Biochemist: A tyrosine on one of the target's helices meets both the first and third heavy-chain loops of this antibody Fv. The target is a DUF2249 domain-containing protein, or possibly one domain of it.

Target: MTDIAETRPHIDVRLIPPPERHPRIFGMLHALPPGAAMLITSDHDPRPLQYHLQSNFSGLFGWEYLEQGPEVWRVAIERLNAAAAVGADTGSNCGCGCGGAH

Starting Fv: VH: QVQLQQSGPELVKPGASVKMSCKASGYTFTDFWLGWVKQRTGQGLEWIGEIAPEDGSTYYNEKFKDKATLTADKSSNTAYMQLSSLTSEDSAVYFCARLNFVPDLKGGYWGQGTTVTVSS VL: DIELTQSPASLSASVGETVTITCRASGNINNNLAWYQQKQGKSPQLLVYKASNLADGVPSRFSGSGSGTQYSLKINSLQPEDFGSYYCQHLSLLMRITFGGGTKLEIK

Predicted complex (target, then binder):
């Protein structure tokens, strides 16, 4: 993979009913390996998601605006190569040889 | 200062629906998810779900996905929860709360609660 | 889903005593845990966030500790206003919120 933008998972929440958005976004975030990123396209600034990741899981995710409205917002979220101490919220089994971050 | 002001108590019949409100002030309503929590008399706290007011996105505890419906109105800074098909098990105090934390604004802000009494 | 097991369920203590309440998670929650105090008829009040940080205005006799799956709230030199119920809470990466079953702290 030589161009991250062409291979990164992408979700366009404008095409997704609101009750399905969070489950899909968090499913994709959970699946990101360290060093990988995903893209989100939205019709608004996704500030609640930004605050959740940057305040409660700082050091695990990077946040980069690629487009900042007013009609279209695009954000890249990178899974950082963070220490295993940040741990996944779903019962990460850090002691079983998985490398810490699941 | 952050305040979450909830609507008053509700006395309802089994099988009916009820809709309660949570009006937010002292912060930017669309910047934070707002959670809902159930507490029956003498019992613990039970998470119902959360809503992002900016776009109406929701996330429910599976136990409540067929019971509760969360909505929000950005123009009035008000979140709503509707409970359907009420039974005596739904008699409780219901809180709205900001339960996630940020560096400049600590989390843990709760409304005063709305008491729902389901009587036959 | 993460489950939180809080112990003890109830506790009797005298003013001036030191008590410890524990919260065990079913998996590693990496310090994403808060402690709340709830007095009868009132809303919960935040005491500790991120396992060990005291919320503003909380007396220093309260402290949180722990890591991984085991967390504790310690109250040194109990005061009359400390009696009530205590809850731990986890916020997951997946936006799920879990509460412990609670600990009722009563005056002996």
């Amino acid at each position: 993979m030589t161009d991250i933008a062409e291979t990164r998972p992408h979700i366009d929440v404008r095409l997704i009913p609101p009750p399905e958005r969070h489950p899909r976004i968090f499913g994709m975030l959970h699946a990101l390996p360290p060093g990988a990123a995903m893209l989100i396209t939205s019709d608004h600034d996704p500030r609640p998601l930004q605050y959740h990741l940057q305040s409660n899981f700082s050091g695990l995710f990077g946040w980069e605006y690629l487009e900042q409205g007013p009609e279209v917002w695009r954000v890249a979220i990178e899974r950082l190569n963070a220490a295993a101490a940040v741990g996944a919220d779903t019962g990460s089994n850090c002691g079983c040889g998985c490398g810490g971050a699941h | 200062q952050v305040q979450l002001q909830q609507s008053g108590p509700e006395l309802v019949k089994p099988g009916a629906s009820v809709k309660m409100s949570c009006k937010a002030s002292g912060y930017t309503f669309t910047d934070f998810w707002l959670g809902w929590v159930k507490q029956r008399t003498g019992q613990g706290l039970e998470w119902i779900g959360e809503i992002a007011p900016e776009d109406g996105s929701t996330y429910y505890n599976e136990k409540f996905k067929d019971k509760a419906t969360l909505t929000a109105d950005k123009s009035s800074n008000t979140a709503y929860m509707q409970l359907s098909s009420l039974t005596s098990e739904d008699s409780a105090v219901y809180f709205c709360a900001r339960l996630n934390f940020v560096p400049d604004l600590k989390g843990g802000y709760w409304g005063q609660g709305t008491t729902v009494t389901v009587s036959s | 889903d993460i489950e939180l097991t809080q112990s003890p369920a109830s506790l009797s203590a005298s003013v001036g005593e030191t008590v410890t309440i524990t919260c065990r998670a079913s998996g590693n929650i990496n310090n994403n845990l808060a402690w709340y105090q709830q007095k009868q008829g009132k809303s919960p009040q935040l005491l500790v966030y991120k396992a060990s940080n005291l919320a503003d205005g909380v007396p220093s006799r309260f402290s949180g500790s722990g890591s991984g799956t085991q967390y504790s709230l310690k109250i040194n030199s109990l005061q009359p206003e400390d009696f009530g119920s205590y809850y731990c809470q986890h916020l997951s990466l997946l936006m799920r919120i879990t509460f412990g079953g609670g600990t009722k702290l009563e005056i002996k």

Structural biologist: That is Tyr51, numbering sequentially along each chain. Binder residues carry the label heavy or light, and the rest are the target's. Heavy Asp31 and Asp55 form salt bridges with Arg47 and Arg21, while the third light-chain loop lies against Phe26, His52 and Phe57. All structures and binding effects here are a model's plausible estimates, not measurements.

Biochemist: Does binding rise after heavy L99F + N100V?

Structural biologist: Yes, it is predicted to rise. Heavy Asn100 only grazes Asn56, whereas valine rests against Tyr51, as heavy Leu105 now does too. Heavy Trp33 leaves Phe26, and neither residue at heavy 99 holds a steady contact. Nonpolar cover for the tyrosine ring may help, though neither mutation is isolated. This becomes the parent sequence.

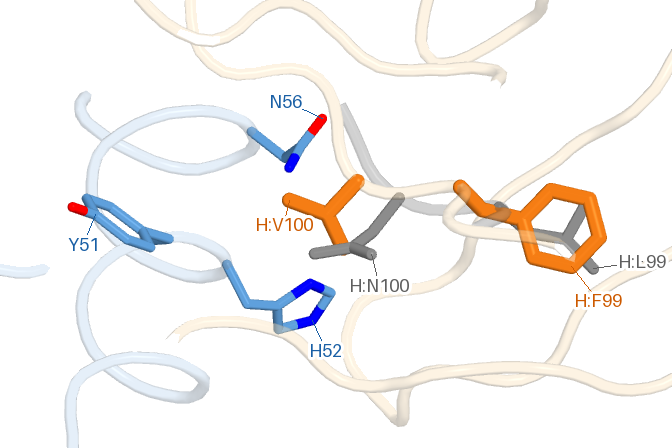
Heavy N100V and L99F near Tyr51, His52 and Asn56, with old side chains gray, new ones orange and target residues blue. Only one of the repeated predictions is pictured each time, with dashes for its possible hydrogen bonds; the description keeps to bonds found in a majority of the models.

Biochemist: What happens to binding with heavy S57R + V102A and light N32K?

Structural biologist: It likely drops sharply, and the model cannot place the Fv reliably. In the parent, heavy Val102 meets Tyr51, light Asn32 meets Phe57, and heavy Ser57 skims Pro18 and Arg21. An arginine beside Arg21 could be repelled, but that is only an inference.

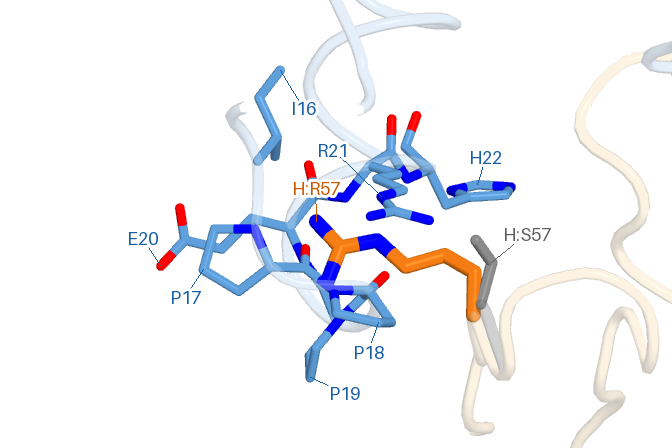
Heavy S57R near Pro18, Arg21 and His22, with the variant laid onto the earlier pose.

Biochemist: In what direction, if any, would heavy V100Y and light S92L move binding?

Structural biologist: Steeply downward, by prediction. Heavy Tyr100 reaches beyond Tyr51 to His52 and Ser55, and light Leu92 finds Phe57. But the Fv shifts, light 92 and 93 lose their backbone hydrogen bonds to His52, and heavy Val102 leaves Tyr51. The added bulk may push the loops out of register.

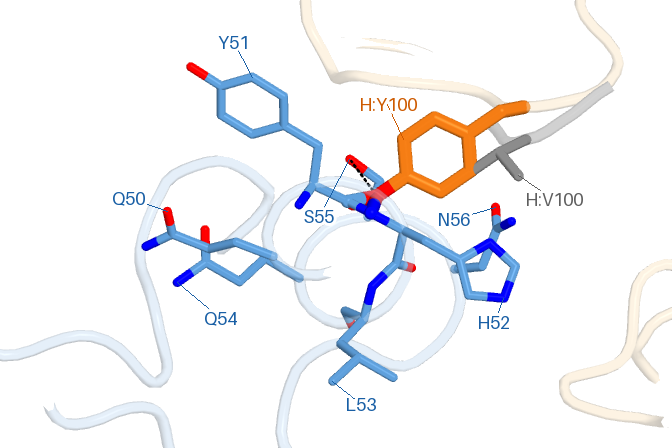
Heavy V100Y near Tyr51, His52 and Ser55, with the old binder laid onto the new pose.

Biochemist: Imagine the parent with heavy W33F and light N30D + L94P. How would its affinity compare?

Structural biologist: Predicted affinity is roughly unchanged, so the parent stays. The Fv moves, and heavy Phe33 adds His22 and His52 to the tryptophan's Pro48 contact. Light 94 keeps Phe26, but its backbone hydrogen bond switches from His22 to His52, which light Ser92 releases. Light 30 has no lasting contact either way. Gains and losses may cancel.

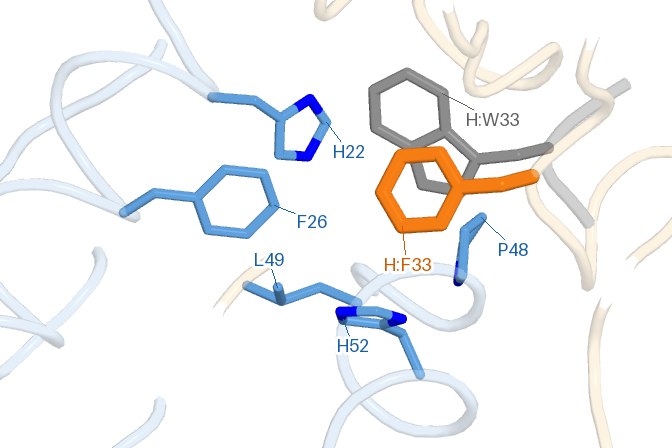
Heavy W33F among His22, Phe26, Pro48 and His52.

Biochemist: I need a binder at least as good as the parent sequence. Does heavy D31F + F101S clear that bar?

Structural biologist: No, it is predicted to fall far short, with no trustworthy binding position. Heavy Asp31 lies against Tyr51 and pairs with Arg47, a salt bridge phenylalanine cannot make. Heavy Phe101 only brushes Ser55 and Asn56, but it might support its loop, so either mutation could be responsible.

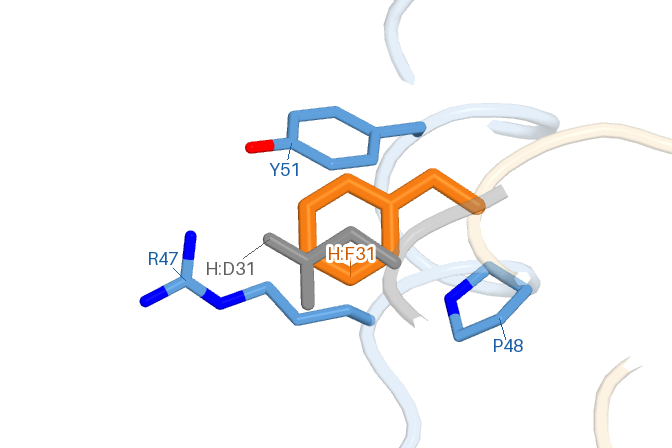
Heavy D31F beside Arg47, Pro48 and Tyr51.

Biochemist: Would heavy E54D + K106G be a stronger or weaker candidate?

Structural biologist: Stronger, the model suggests. Heavy Glu54 simply leans on His44, while the shorter aspartate also hydrogen-bonds to it and touches Pro48. Heavy Ala52 joins it at Pro48, although light Ser92 loses its bond to His52. The shorter side chain may let the loop sit closer. Heavy 106 has no stable contact in either form but could act indirectly. Both mutations carry forward.

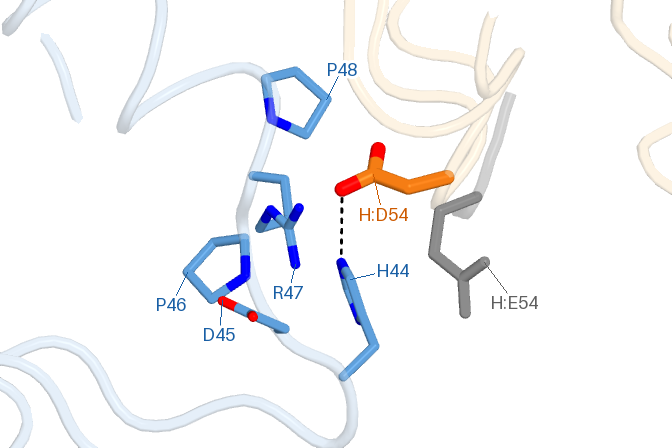
Heavy E54D beside His44, Asp45 and Pro48.

Biochemist: Does binding rise after heavy D31E + F32S?

Structural biologist: No, predicted binding falls a long way. Heavy Glu31 retains the Arg47 salt bridge, but serine at heavy 32 gives up the phenylalanine's contact with Tyr51. The Fv shifts, heavy Pro103 replaces heavy Leu105 against that ring, and heavy Tyr59 and light Leu94 lose their hold on His22. Keeping the charge is apparently not enough.

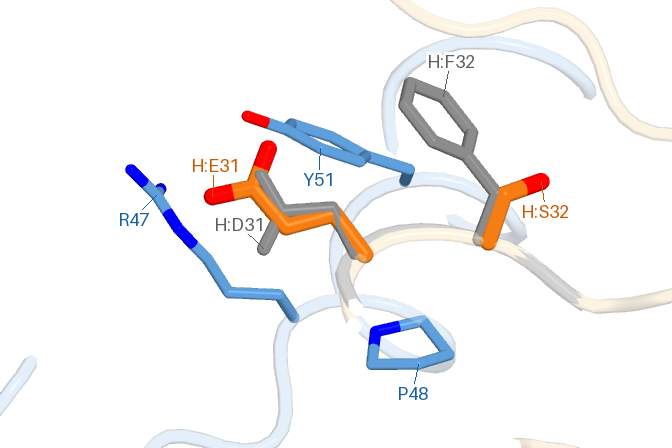
Heavy D31E and F32S near Arg47, Pro48 and Tyr51.

Biochemist: What happens with heavy V100M + V102Y?

Structural biologist: Binding likely goes down. Both valines touch Tyr51 in the parent. Heavy Met100 turns to His52 instead, and heavy Tyr102 spans Tyr51 and Ser55. The Fv moves and heavy Phe32 loses Tyr51, which suggests crowding around the ring.

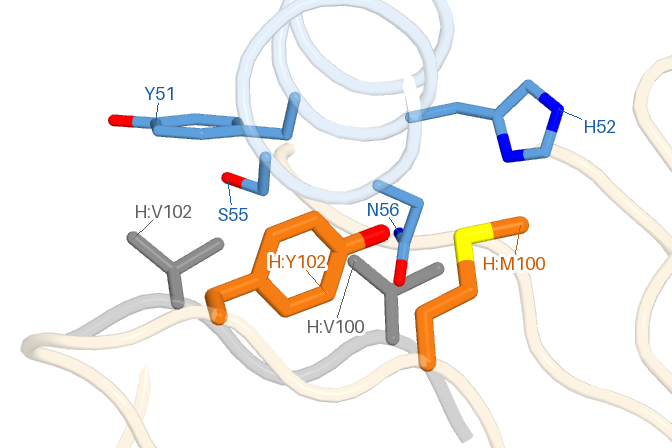
Heavy V100M and V102Y near Tyr51, His52 and Ser55.

Biochemist: Which way would heavy S57I and light L93I + L94Q move binding?

Structural biologist: Far downward, in the model. Heavy Ile57 presses against Pro18, Arg21 and His22, where serine makes only slight contact, and the heavy Asp55 salt bridge to Arg21 disappears as the Fv shifts. Light Ile93 keeps Phe57 and Phe61 and adds Leu53. Light Gln94 stays on Phe26 but loses the backbone bond to His22. The new nonpolar contacts seem not to repay the polar ones lost.

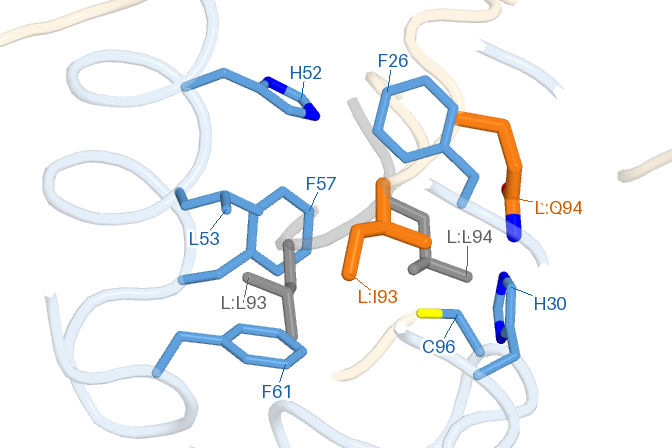
Light L93I and L94Q near Phe26, His52, Leu53, Phe57 and Phe61.

Biochemist: Suppose the only differences are heavy Y59R and light N28D. How does affinity compare?

Structural biologist: It is predicted to be lower. Heavy Tyr59 rests against His22, which arginine hardly reaches, and light Leu94 also loses its bond to His22. Light 28 keeps its backbone bond with Ala88 but loses the one with Asp89. A charged group may cover the histidine poorly, and the new aspartate might be repelled by Asp89.

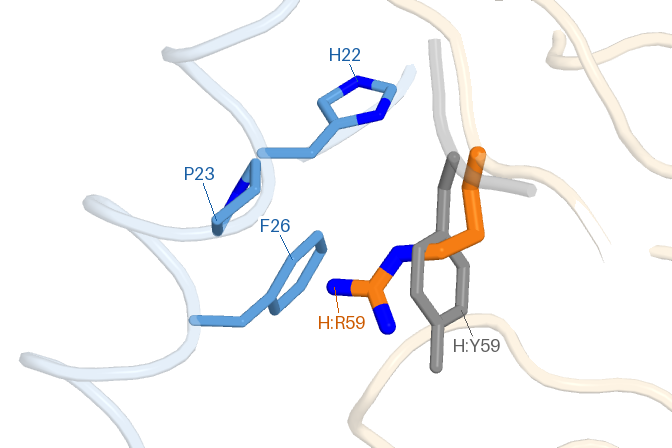
Heavy Y59R near His22, Pro23 and Phe26.

Biochemist: Is heavy D54N + S57E at least as good as the parent?

Structural biologist: Yes, it matches it in the prediction, without replacing it. Heavy Asn54 keeps Pro48 and trades the His44 hydrogen bond for one to the Asp45 backbone. Heavy Glu57 comes against Arg21 and bonds to the His22 backbone, while heavy Trp33 leaves His22. This edge seems to accept alternative polar arrangements.

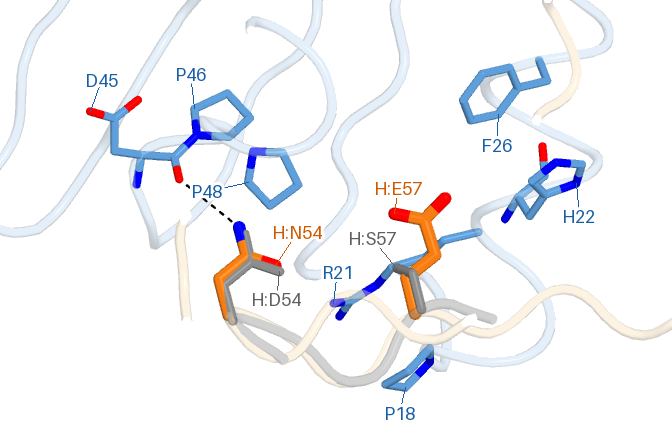
Heavy D54N and S57E near Arg21, His22, Asp45 and Pro48.

Biochemist: Would heavy W33F + V102D and light M95G be stronger or weaker?

Structural biologist: Stronger, going by the prediction. Heavy Trp33 touches His22 and Pro48, whereas phenylalanine settles among Phe26, Pro48, Leu49 and His52. Light Met95 occupies part of that space, against His22, Phe26 and His52, so glycine may make room for the ring. That would fit the earlier step, where W33F with the methionine present brings no net gain, though other mutations accompany it both times.

Heavy 102 moves from Tyr51 to Ser55. The backbones of heavy Phe99 and Phe101 now hydrogen-bond to Asn56, and light Lys50 bonds to the Ser55 backbone. This is the new parent sequence.

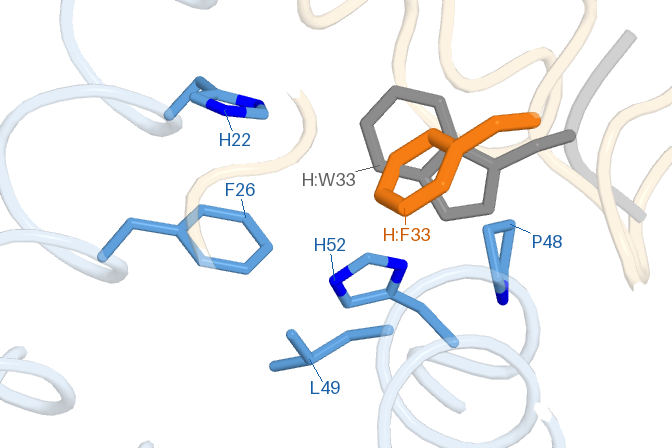
Heavy W33F among Phe26, Pro48, Leu49 and His52.

Biochemist: Does binding rise after heavy L105P and light L93V?

Structural biologist: No, it is expected to fall. Light Val93 preserves the leucine's contacts with Phe57 and Phe61 and its backbone bond to His52. Proline at heavy 105 abandons Tyr51, the Fv shifts, and heavy Phe99 loses its bond to Asn56. Proline's restricted backbone may reshape the loop.

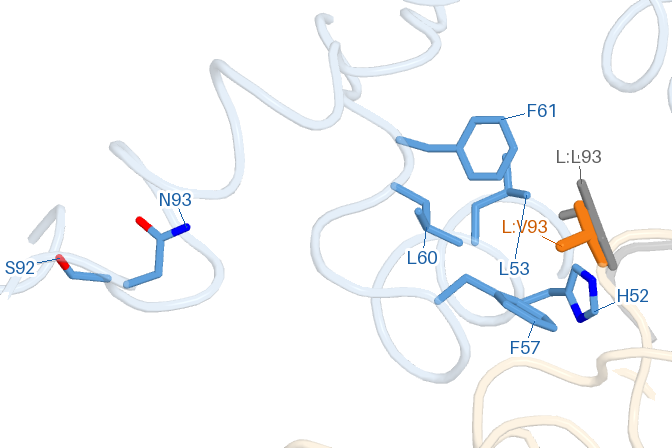
Light L93V near His52, Phe57 and Phe61.

Biochemist: What happens with heavy D55E + L105I and light L93A?

Structural biologist: Binding likely declines. Heavy Glu55 keeps the Arg21 salt bridge and adds a hydrogen bond to His22. However, heavy Ile105 scarcely reaches Tyr51, and light Ala93 retains Phe57 but loses Phe61. The thinner hydrophobic contact may outweigh the polar gain.

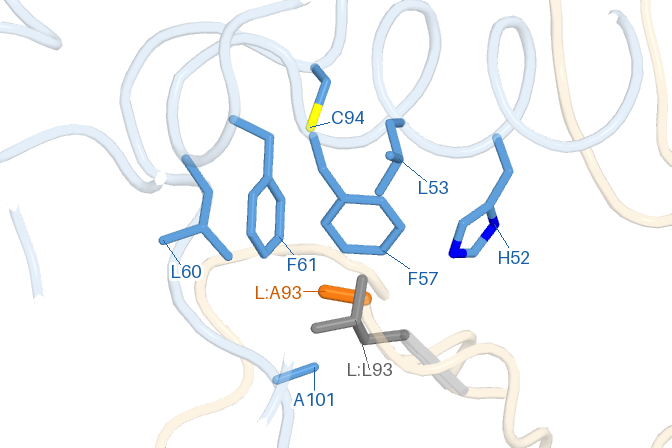
Light L93A near His52, Phe57 and Phe61.

Biochemist: In what direction would heavy F32Y + E50R and light S92T move binding?

Structural biologist: Sharply downward, the model says. The mutated residues' own contacts hardly explain it: heavy 32 stays on Tyr51, and heavy 50 and light 92 remain marginal. Elsewhere, heavy Phe33 loses Leu49, heavy Tyr59 loses His22, and heavy Phe99 loses its Asn56 bond. The charge reversal might disturb neighboring side chains.

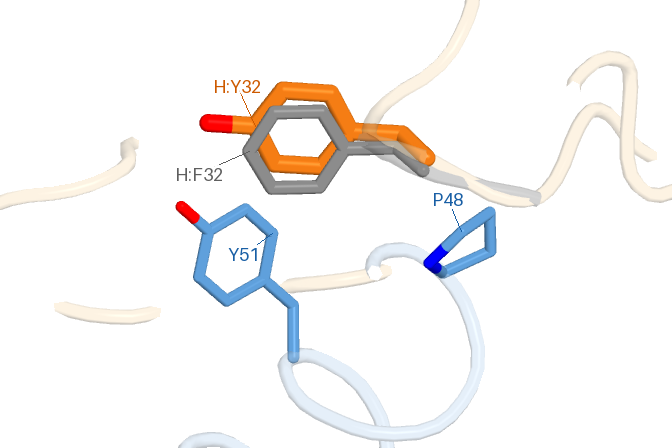
Heavy F32Y beside Pro48 and Tyr51.

Biochemist: Imagine the parent with heavy Y59M + V100A. How would affinity compare?

Structural biologist: Predicted affinity is comparable, so the parent stays. Methionine at heavy 59 takes over the tyrosine's contact with His22. Heavy Val100 by now only skims Ser55 and Asn56, as does alanine, so trimming it probably costs little. Heavy Phe99 loses its backbone bond to Asn56, while heavy Phe101 gains one to Ser55.

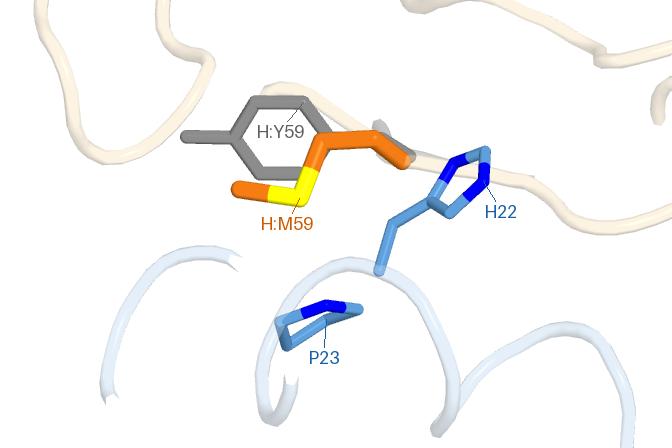
Heavy Y59M beside His22 and Pro23.

Biochemist: Which design is best overall?

Structural biologist: The one carrying heavy W33F + E54D + L99F + N100V + V102D + K106G and light M95G. It is predicted to bind far better than the start, with a confidently modelled interface.

Final Fv: VH: QVQLQQSGPELVKPGASVKMSCKASGYTFTDFFLGWVKQRTGQGLEWIGEIAPDDGSTYYNEKFKDKATLTADKSSNTAYMQLSSLTSEDSAVYFCARFVFDPDLGGGYWGQGTTVTVSS VL: DIELTQSPASLSASVGETVTITCRASGNINNNLAWYQQKQGKSPQLLVYKASNLADGVPSRFSGSGSGTQYSLKINSLQPEDFGSYYCQHLSLLGRITFGGGTKLEIK

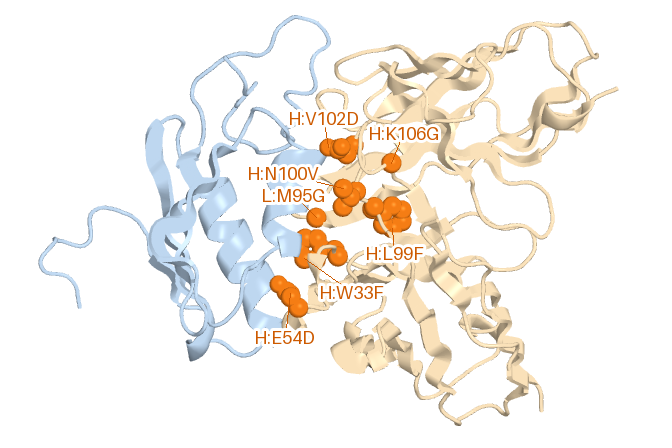
The final complex, with the target pale blue, the binder pale orange and side chains that differ from the start as orange spheres.

Biochemist: So what does this target want from a binder?

Structural biologist: The predictions favor hydrophobic contacts bordered by short acidic side chains, though combined mutations make each assignment tentative. Heavy Phe32 and Leu105 cover Tyr51. Heavy Phe33, alongside a glycine at light 95, fits among Phe26, Pro48, Leu49 and His52. Leucines at light 93 and 94 meet Phe57, Phe61 and Phe26 while their backbones bond to His52 and His22. Tyrosine or methionine at heavy 59 covers His22.

At the rim, aspartates at heavy 31 and 55 pair with Arg47 and Arg21, and a short polar residue at heavy 54 suits the loop around His44. The third heavy loop's backbone should stay within bonding reach of Asn56.

The predictions argue against bulk at heavy 100 or light 92, arginine at heavy 50, 57 or 59, and replacing heavy Phe32, heavy Leu105 or light Leu93. They also discourage gaining contacts at the cost of the salt bridges and backbone bonds already in place.